Researcher: What surface does this minibinder cover on its target, a GAF domain-containing protein from Paenibacillaceae?

Modeller: It covers a largely hydrophobic patch where a helix meets a strand, bordered by loops and charged side chains. The structures and binding outcomes described here are all computed, not measured.

Researcher: The target sequence is: MANYLELDLDSVARIGLMYLDGDQFEDVQLDRHGDTDYDFERFANVKNDLTRLENINPRLAVCAVLWQFHPKNPRLAVPVVVGKSLPPEGWARTPACAEMIRTRDNGTPQTRKREADLISTYYPVKNSDDEIVGVLELLQGMTYIEDL

The 94-residue starting binder is: MIKEYLKKLYEVTLKQFGDDKEANKQITELYKLAIKEVEEEKNVDDKYVSDAIYTQIFFEFINIVVEVPSTKETKKKVVKQLKKIWDKYIKELN

The two are predicted to dock like this:
Amino acid sequence: MANYLELDLDSVARIGLMYLDGDQFEDVQLDRHGDTDYDFERFANVKNDLTRLENINPRLAVCAVLWQFHPKNPRLAVPVVVGKSLPPEGWARTPACAEMIRTRDNGTPQTRKREADLISTYYPVKNSDDEIVGVLELLQGMTYIEDL
Amino acid sequence: MIKEYLKKLYEVTLKQFGDDKEANKQITELYKLAIKEVEEEKNVDDKYVSDAIYTQIFFEFINIVVEVPSTKETKKKVVKQLKKIWDKYIKELN
């Protein structure tokens, strides 16, 4: 009964990344915020897709974040698009965690156990040229969910 | 300087959407968290750290604005105002 509650975050990410548009996400980069009407539509589209991702398996109660790296200091990650929930403290503002950096550099999914029994998984987000343009983080944890 | 600009993000967003109780709560909680994080950051004097913190919080305000039950036109107006504040801060930081 709880077996699909044990569905790993990888399945949610694989399904969600099939429709999340990495080209649109790339265009909401910090340095490329252009025409406000244009950027607002792309931002809204990406956020709607991310919110849909959070609802792929509603029993998992996933919080999703799309990260980009600071253009002048690539060890710093910025959470550009967030799903419906604001994640709790622990966003990697100063240094990106090693798992996130490995996902950016190697294109491999990574799992990180966090304090308070939270689990984060990281997945590469690619554009249509197969280039990594950011990192998807999925957070799941009972403490985080209950505090929302 | 960062707190002054964070306050500007908060005031613009609250002025427009503060009558919506849920939006008011999210905007106020984000602002309180942002100030706390700035006050607790040991490296806040490093301009790349300050840039990253402010930019993170800027996008958090944008994420709230997209979710508010308001017209697309009103949301676009507020996003333009927030973008101007962001551009000004980044320019002054560099």
């Amino acid at each position: 009964m709880a077996n699909y509650l044990e569905l790993d975050l990888d399945s949610v990410a694989r399904i969600g990344l099939m429709y999340l548009d990495g080209d649109q996400f790339e265009d909401v980069q910090l340095d490329r915020h252009g025409d406000t009407d244009y950027d607002f539509e792309r931002f809204a589209n990406v956020k709607n897709d991310l919110t849909r991702l959070e609802n792929i398996n509603p029993r998992l109660a996933v919080c999703a974040v799309l990260w980009q790296f600071h253009p002048k200091n690539p060890r710093l990650a910025v959470p550009v698009v967030v799903g419906k929930s604001l994640p709790p403290e622990g966003w990697a503002r100063t240094p990106a965690c090693a798992e996130m950096i490995r996902t950016r550099d190697n294109g491999t999914p990574q799992t990180r156990k966090r304090e308070a029994d939270l689990i984060s998984t990281y997945y590469p987000v690619k554009n249509s040229d197969d280039e990594i343009v950011g990192v998807l983080e999925l957070l799941q944890g009972m403490t985080y969910i209950e505090d929302l | 300087m960062i707190k002054e600009y964070l306050k500007k993000l908060y005031e613009v967003t609250l002025k427009q959407f503060g009558d919506d109780k849920e939006a008011n709560k999210q905007i106020t909680e984000l602002y309180k968290l942002a100030i706390k994080e700035v006050e607790e950051e040991k490296n806040v004097d490093d301009k790349y750290v300050s840039d990253a913190i402010y930019t993170q919080i800027f996008f958090e305000f944008i994420n709230i604005v997209v979710e508010v039950p308001s017209t697309k036109e009103t949301k676009k107006k507020v996003v333009k105002q927030l973008k101007k504040i962001w551009d000004k801060y980044i320019k002054e930081l560099n």

How do they fit together?

Modeller: Mostly through the binder's third helix. Its Phe59, Ile62, Asn63 and Val66 gather around target Phe43, while the fourth helix covers target Phe40. Each mutant is compared with the parent sequence, meaning the best design so far.

Researcher: What does changing binder phenylalanine 59 to tryptophan do?

Modeller: It is predicted to diminish binding. Phe59 nestles among target Leu30, Phe43 and Val80, and the larger double ring may not fit there. The mutant cannot be placed reliably on the target, so its contacts are unknown.

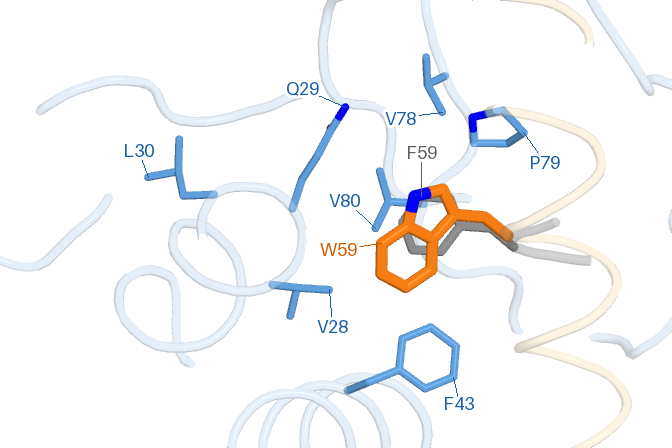
Phenylalanine 59 to tryptophan, with the old side chain gray, the new one orange, and target residues including Leu30, Phe43 and Val80 blue. Only one of the repeated predictions is pictured each time, with dashes for its possible hydrogen bonds; the discussion ignores those that don't recur across predictions.

Researcher: And lysine 76 to arginine, in the fourth helix?

Modeller: Predicted binding diminishes. The lysine lies against target Phe40. Arginine keeps the charge, so its broader tip may be the difficulty, but there is no dependable structure to confirm that.

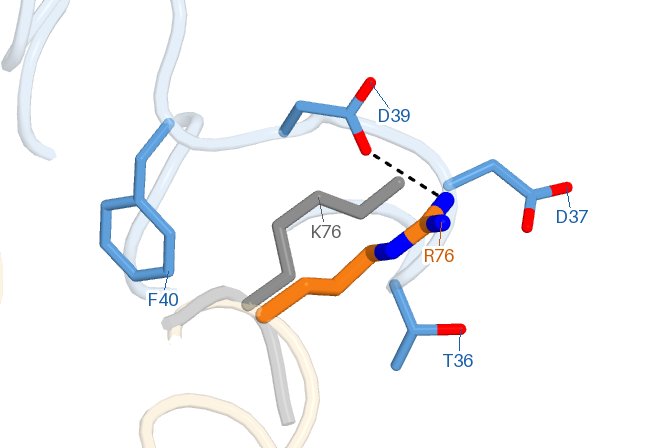
Lysine 76 to arginine, near target Asp37, Asp39 and Phe40.

Researcher: What about glutamine 56 to arginine, in the third helix?

Modeller: That change is expected to diminish binding. Gln56 rests on target Pro79 and Trp91. A longer, charged side chain may suit those rings less well, although the mutant's placement is uncertain.

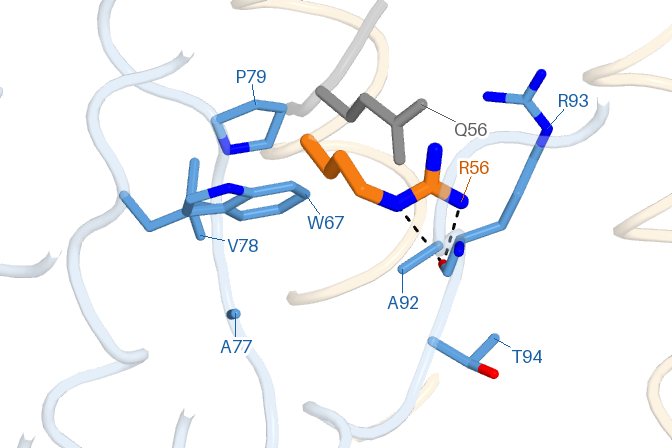
Glutamine 56 to arginine, beside target Pro79, Ala92 and Arg93.

Researcher: Farther along that helix, how does valine 66 to leucine fare?

Modeller: It is predicted to diminish binding sharply. Val66 fits against target Phe43, Ala44 and Lys47. No trustworthy arrangement emerges for leucine, but since both are hydrophobic, its extra reach is the likely problem.

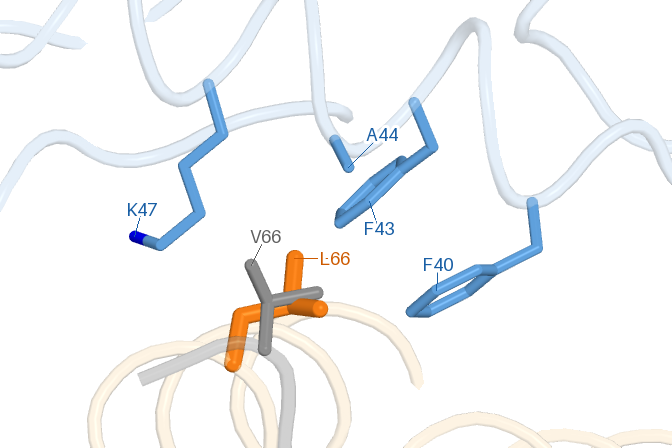
Valine 66 to leucine, with target Phe43, Ala44 and Lys47.

Researcher: What happens with phenylalanine 59 to isoleucine?

Modeller: Computed binding is greatly diminished. The new contacts are unresolved, but a shorter, branched side chain probably cannot span target Leu30, Phe43 and Val80 as the flat ring does. Taken with tryptophan, this suggests that shape matters here as well as hydrophobicity.

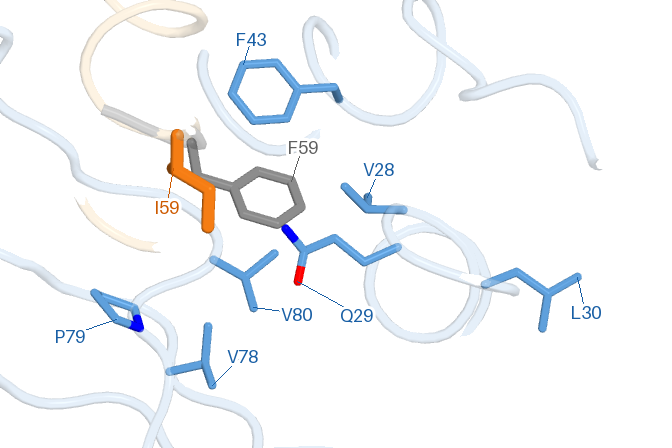
Phenylalanine 59 to isoleucine, among target Leu30, Phe43 and Val80.

Researcher: And isoleucine 53 to aspartate, also in the third helix?

Modeller: This is predicted to diminish binding severely. Ile53 has no lasting contact with the target and the mutant has no reliable placement, so contacts do not explain it. Aspartate might destabilize the binder's own helix or packing.

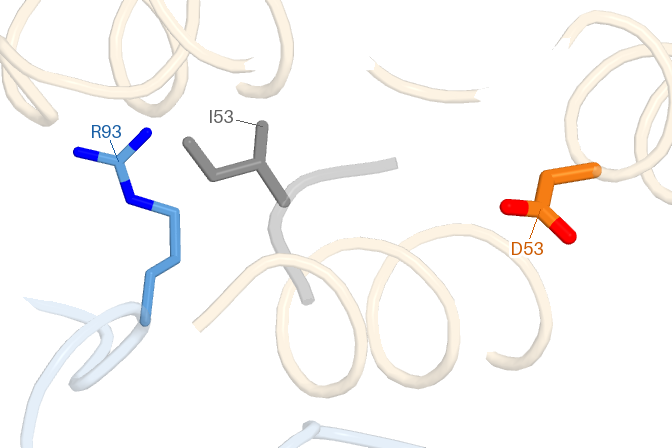
Isoleucine 53 to aspartate, overlaid on the parent sequence's pose near target Arg93.

Researcher: What does tyrosine 48 to aspartate do, early in that helix?

Modeller: It is predicted to boost binding. Tyrosine leans on target Lys72, whereas aspartate sits against target His70 and Asn73. Binder Glu37 also gains contact with target Ala92. A small, charged group may suit this polar loop better than a bulky ring. Asp48 is carried forward in the parent sequence.

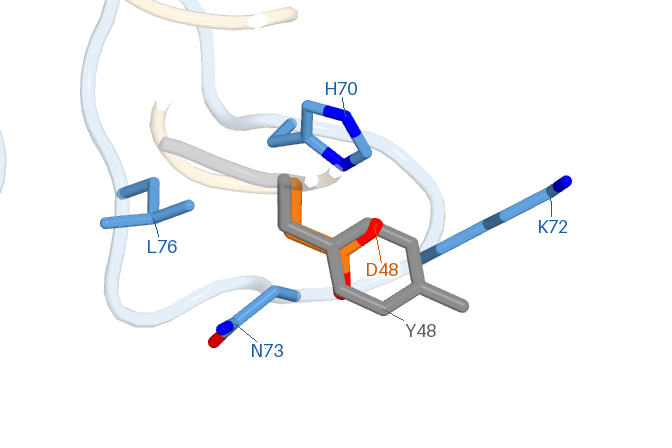
Tyrosine 48 to aspartate, beside target His70, Lys72 and Asn73.

Researcher: How about glutamate 41 to serine, in a binder loop?

Modeller: The prediction is diminished binding. Glutamate only grazes target Thr94, serine makes no consistent contact, and binder Glu37 loses its contact with target Ala92. The effect may therefore be indirect.

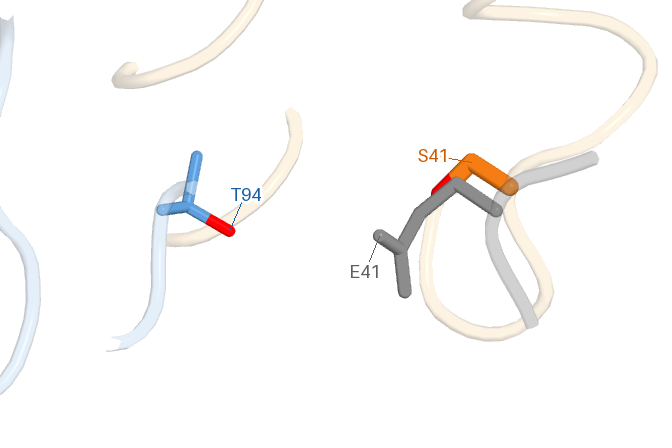
Binder glutamate 41 to serine, near target Thr94.

Researcher: Back in the third helix, what about isoleucine 62 to asparagine?

Modeller: That change is predicted to boost binding greatly. In the parent sequence, isoleucine touches target Phe40 and Phe43. Asparagine keeps both contacts and also meets target Tyr38, forming a hydrogen bond with it.

Elsewhere, binder Phe58 gains contact with that tyrosine, and binder Asp51 and Thr55 engage target Arg32, the latter by a hydrogen bond. Binder Glu37 and Lys75 lose target Ala92 and Phe40, respectively. A polar side chain can apparently pay off among aromatic rings when it has a partner. The parent sequence now carries Asp48 and Asn62.

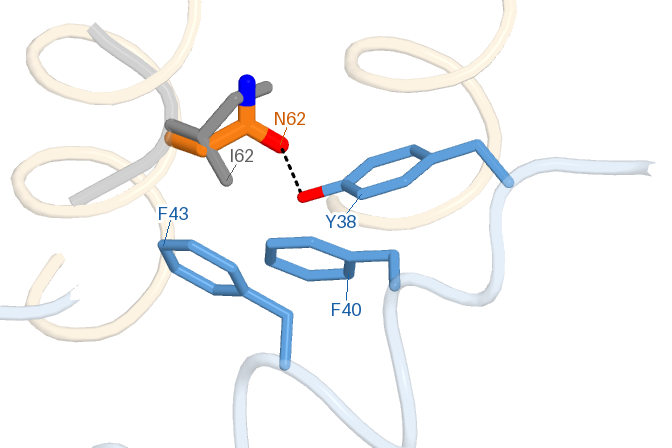
Isoleucine 62 to asparagine, with target Tyr38, Phe40 and Phe43.

Researcher: What follows from glutamate 37 to histidine, in the second helix?

Modeller: Predicted binding is about the same. Glutamate skims target Trp91 and Arg93, while histidine settles against Trp91, but binder Val49 loses target Leu76. The gain and loss may cancel, and the change is not kept.

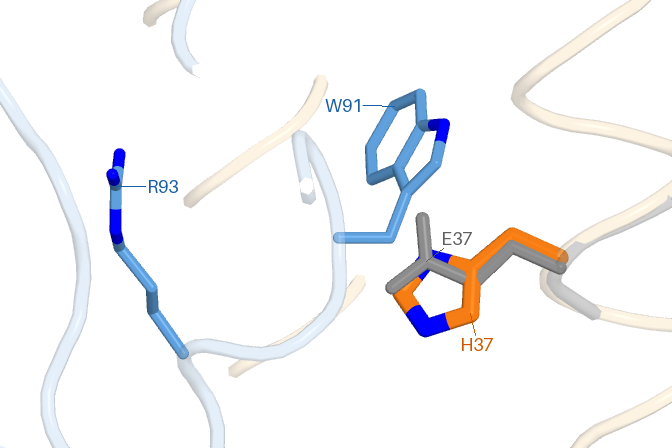
Glutamate 37 to histidine, near target Trp91 and Arg93.

Researcher: And binder lysine 72 to glutamate, in the fourth helix?

Modeller: It leaves computed binding essentially unchanged. The salt bridge to target Glu41 disappears, the glutamate finds no steady partner, and binder Lys76 stops resting on that same target residue. This charge pair seems to contribute little, perhaps because water competes for it. Lysine stays.

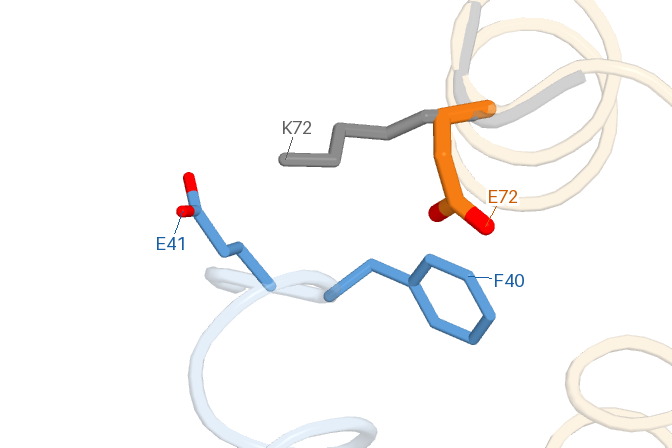
Binder lysine 72 to glutamate, beside target Phe40 and Glu41.

Researcher: How does phenylalanine 59 to tyrosine compare?

Modeller: Binding is predicted to hold level. The ring retains target Leu30, Phe43, Val78 and Val80, though not Tyr38, and the tyrosine hydrogen-bonds to the backbone of target Val28 and Leu30. Among other shifts, binder Val49 and Ala52 lose target Leu76, possibly offsetting those bonds. The site seems to accept either six-membered ring, and the parent sequence keeps phenylalanine.

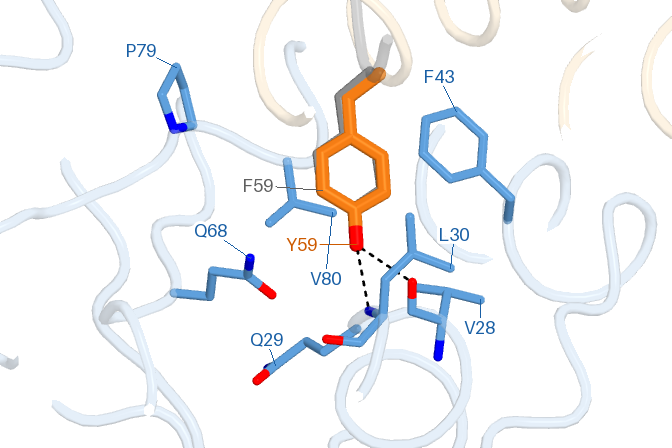
Phenylalanine 59 to tyrosine, among target Val28, Leu30, Phe43 and Val80.

Researcher: Next door, what about glutamate 60 to tryptophan?

Modeller: It makes little difference to predicted binding. Tryptophan keeps glutamate's contact with target Trp91 and adds target Val82, Leu86 and Pro87. However, binder Asn62 loses its hydrogen bond to target Tyr38 and its contact with target Phe40. Covering more surface here may cost fit elsewhere, and the change is not adopted.

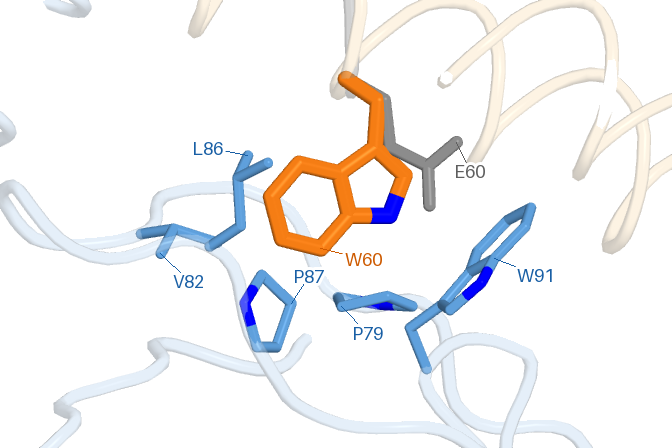
Glutamate 60 to tryptophan, with target Val82, Leu86, Pro87 and Trp91.

Researcher: What does asparagine 63 to tryptophan do, in the same helix?

Modeller: Modelled binding diminishes steeply. Asn63 hydrogen-bonds to target Lys47 and to the backbone of target Val80 and Val82. Tryptophan makes none of those bonds, lying against target Phe43, Ala44, Lys47 and Asn48. The whole binder shifts, gaining some contacts but losing others at target His70, Asn73 and Leu76. The small amide probably helps hold the helix in register.

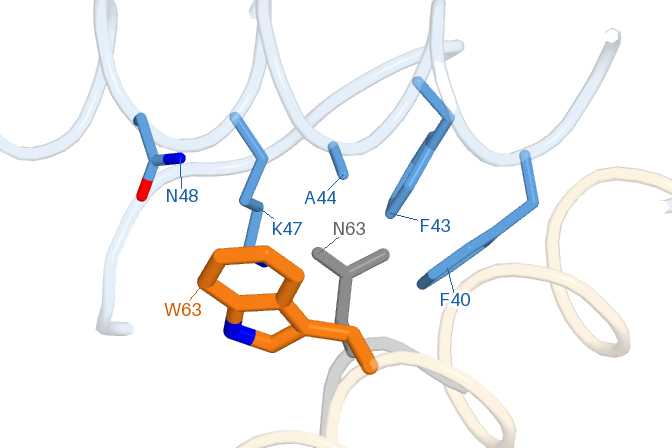
Asparagine 63 to tryptophan, with the old binder overlaid on the new pose near target Phe43, Ala44, Lys47 and Asn48.

Researcher: And phenylalanine 58 to leucine, also in the third helix?

Modeller: It is expected to diminish binding greatly. Phe58 lies across target Leu30 and Tyr38, whereas leucine holds neither. The hydrogen bond from binder Asn62 to target Tyr38 also goes, suggesting that the phenyl ring helps position that tyrosine.

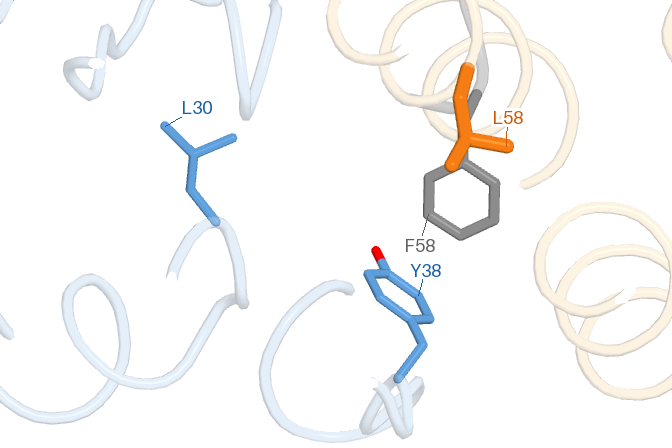
Phenylalanine 58 to leucine, beside target Leu30 and Tyr38.

Researcher: What about phenylalanine 58 to tyrosine?

Modeller: Predicted binding is again much diminished. The new ring only brushes target Leu30, and target Tyr38 loses its contacts with binder positions 58 and 59 and its hydrogen bond to binder Asn62. Leucine may be too short and the added hydroxyl hard to accommodate, even though position 59 tolerates one.

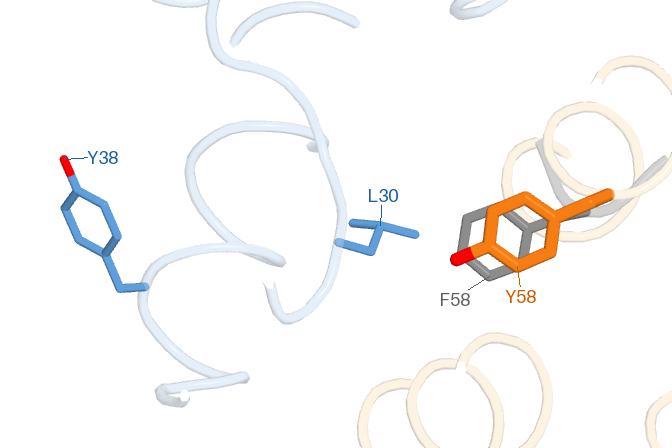
Phenylalanine 58 to tyrosine, beside target Leu30 and Tyr38.

Researcher: How does alanine 52 to glutamine fare, earlier in that helix?

Modeller: The change is predicted to diminish binding substantially. Like alanine, glutamine touches target Leu76, and it adds a hydrogen bond to the backbone of target Ala77. Yet binder Asp48 and Val49 lose target His70 and Leu76, respectively, and binder Thr55 loses its hydrogen bond to target Arg32. The longer side chain may wedge its neighbours away.

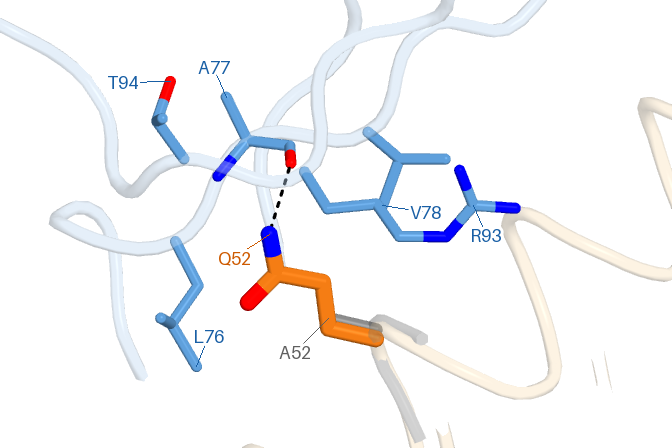
Alanine 52 to glutamine, near target Leu76, Ala77 and Val78.

Researcher: And the adjacent aspartate 51 to threonine?

Modeller: It strongly diminishes computed binding. Asp51 forms a salt bridge with target Arg32 and a hydrogen bond with target His70, while threonine hardly reaches the histidine. Binder Thr55 and Trp86 also lose their interactions with the arginine, so the carboxylate probably organizes this cluster.

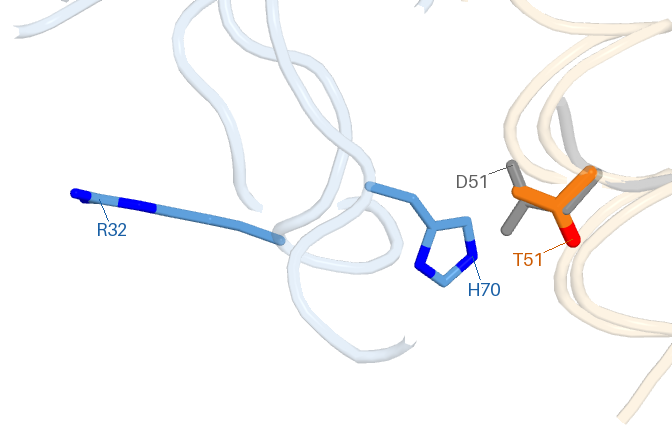
Aspartate 51 to threonine, with target Arg32 and His70.

Researcher: Which design is best overall?

Modeller: The one combining tyrosine 48 to aspartate with isoleucine 62 to asparagine. Together they are predicted to boost binding greatly over the start, and the interface is modelled with confidence.

Its sequence is: MIKEYLKKLYEVTLKQFGDDKEANKQITELYKLAIKEVEEEKNVDDKDVSDAIYTQIFFEFNNIVVEVPSTKETKKKVVKQLKKIWDKYIKELN

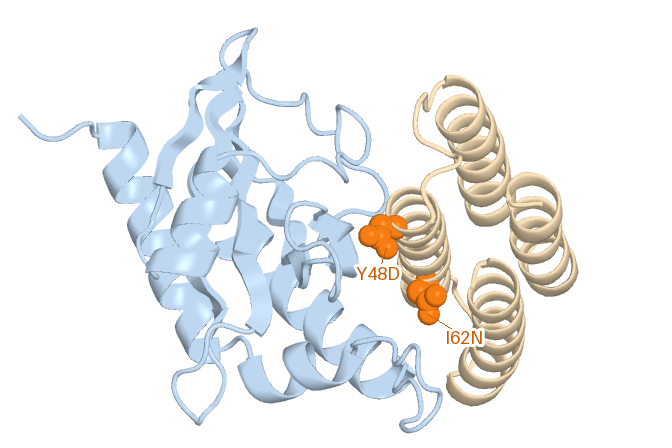
The whole final complex, with the target pale blue, the binder pale orange, and the changed side chains Asp48 and Asn62 as orange spheres.

Researcher: What does this target want from a binder?

Modeller: The predictions favor a helix that combines close hydrophobic fit with well-placed polar groups. On the binder, that means phenylalanine at 58 against target Leu30 and Tyr38, phenylalanine or tyrosine at 59, and a compact valine at 66 beside target Phe43. They also favor asparagine at 62 to pair with target Tyr38, asparagine at 63 to reach the target strand's backbone, aspartate at 51 between target Arg32 and His70, and aspartate at 48 by the polar loop.

They disfavor extra bulk at binder positions 52, 63 and 66, leucine or tyrosine at 58, isoleucine or tryptophan at 59, arginine at 56 or 76, aspartate at 53 and serine at 41. Binder positions 37, 60 and 72 look more forgiving, though each is judged on a single change. Added contacts seem to bring no predicted benefit when they disturb the networks around target Arg32 and Tyr38.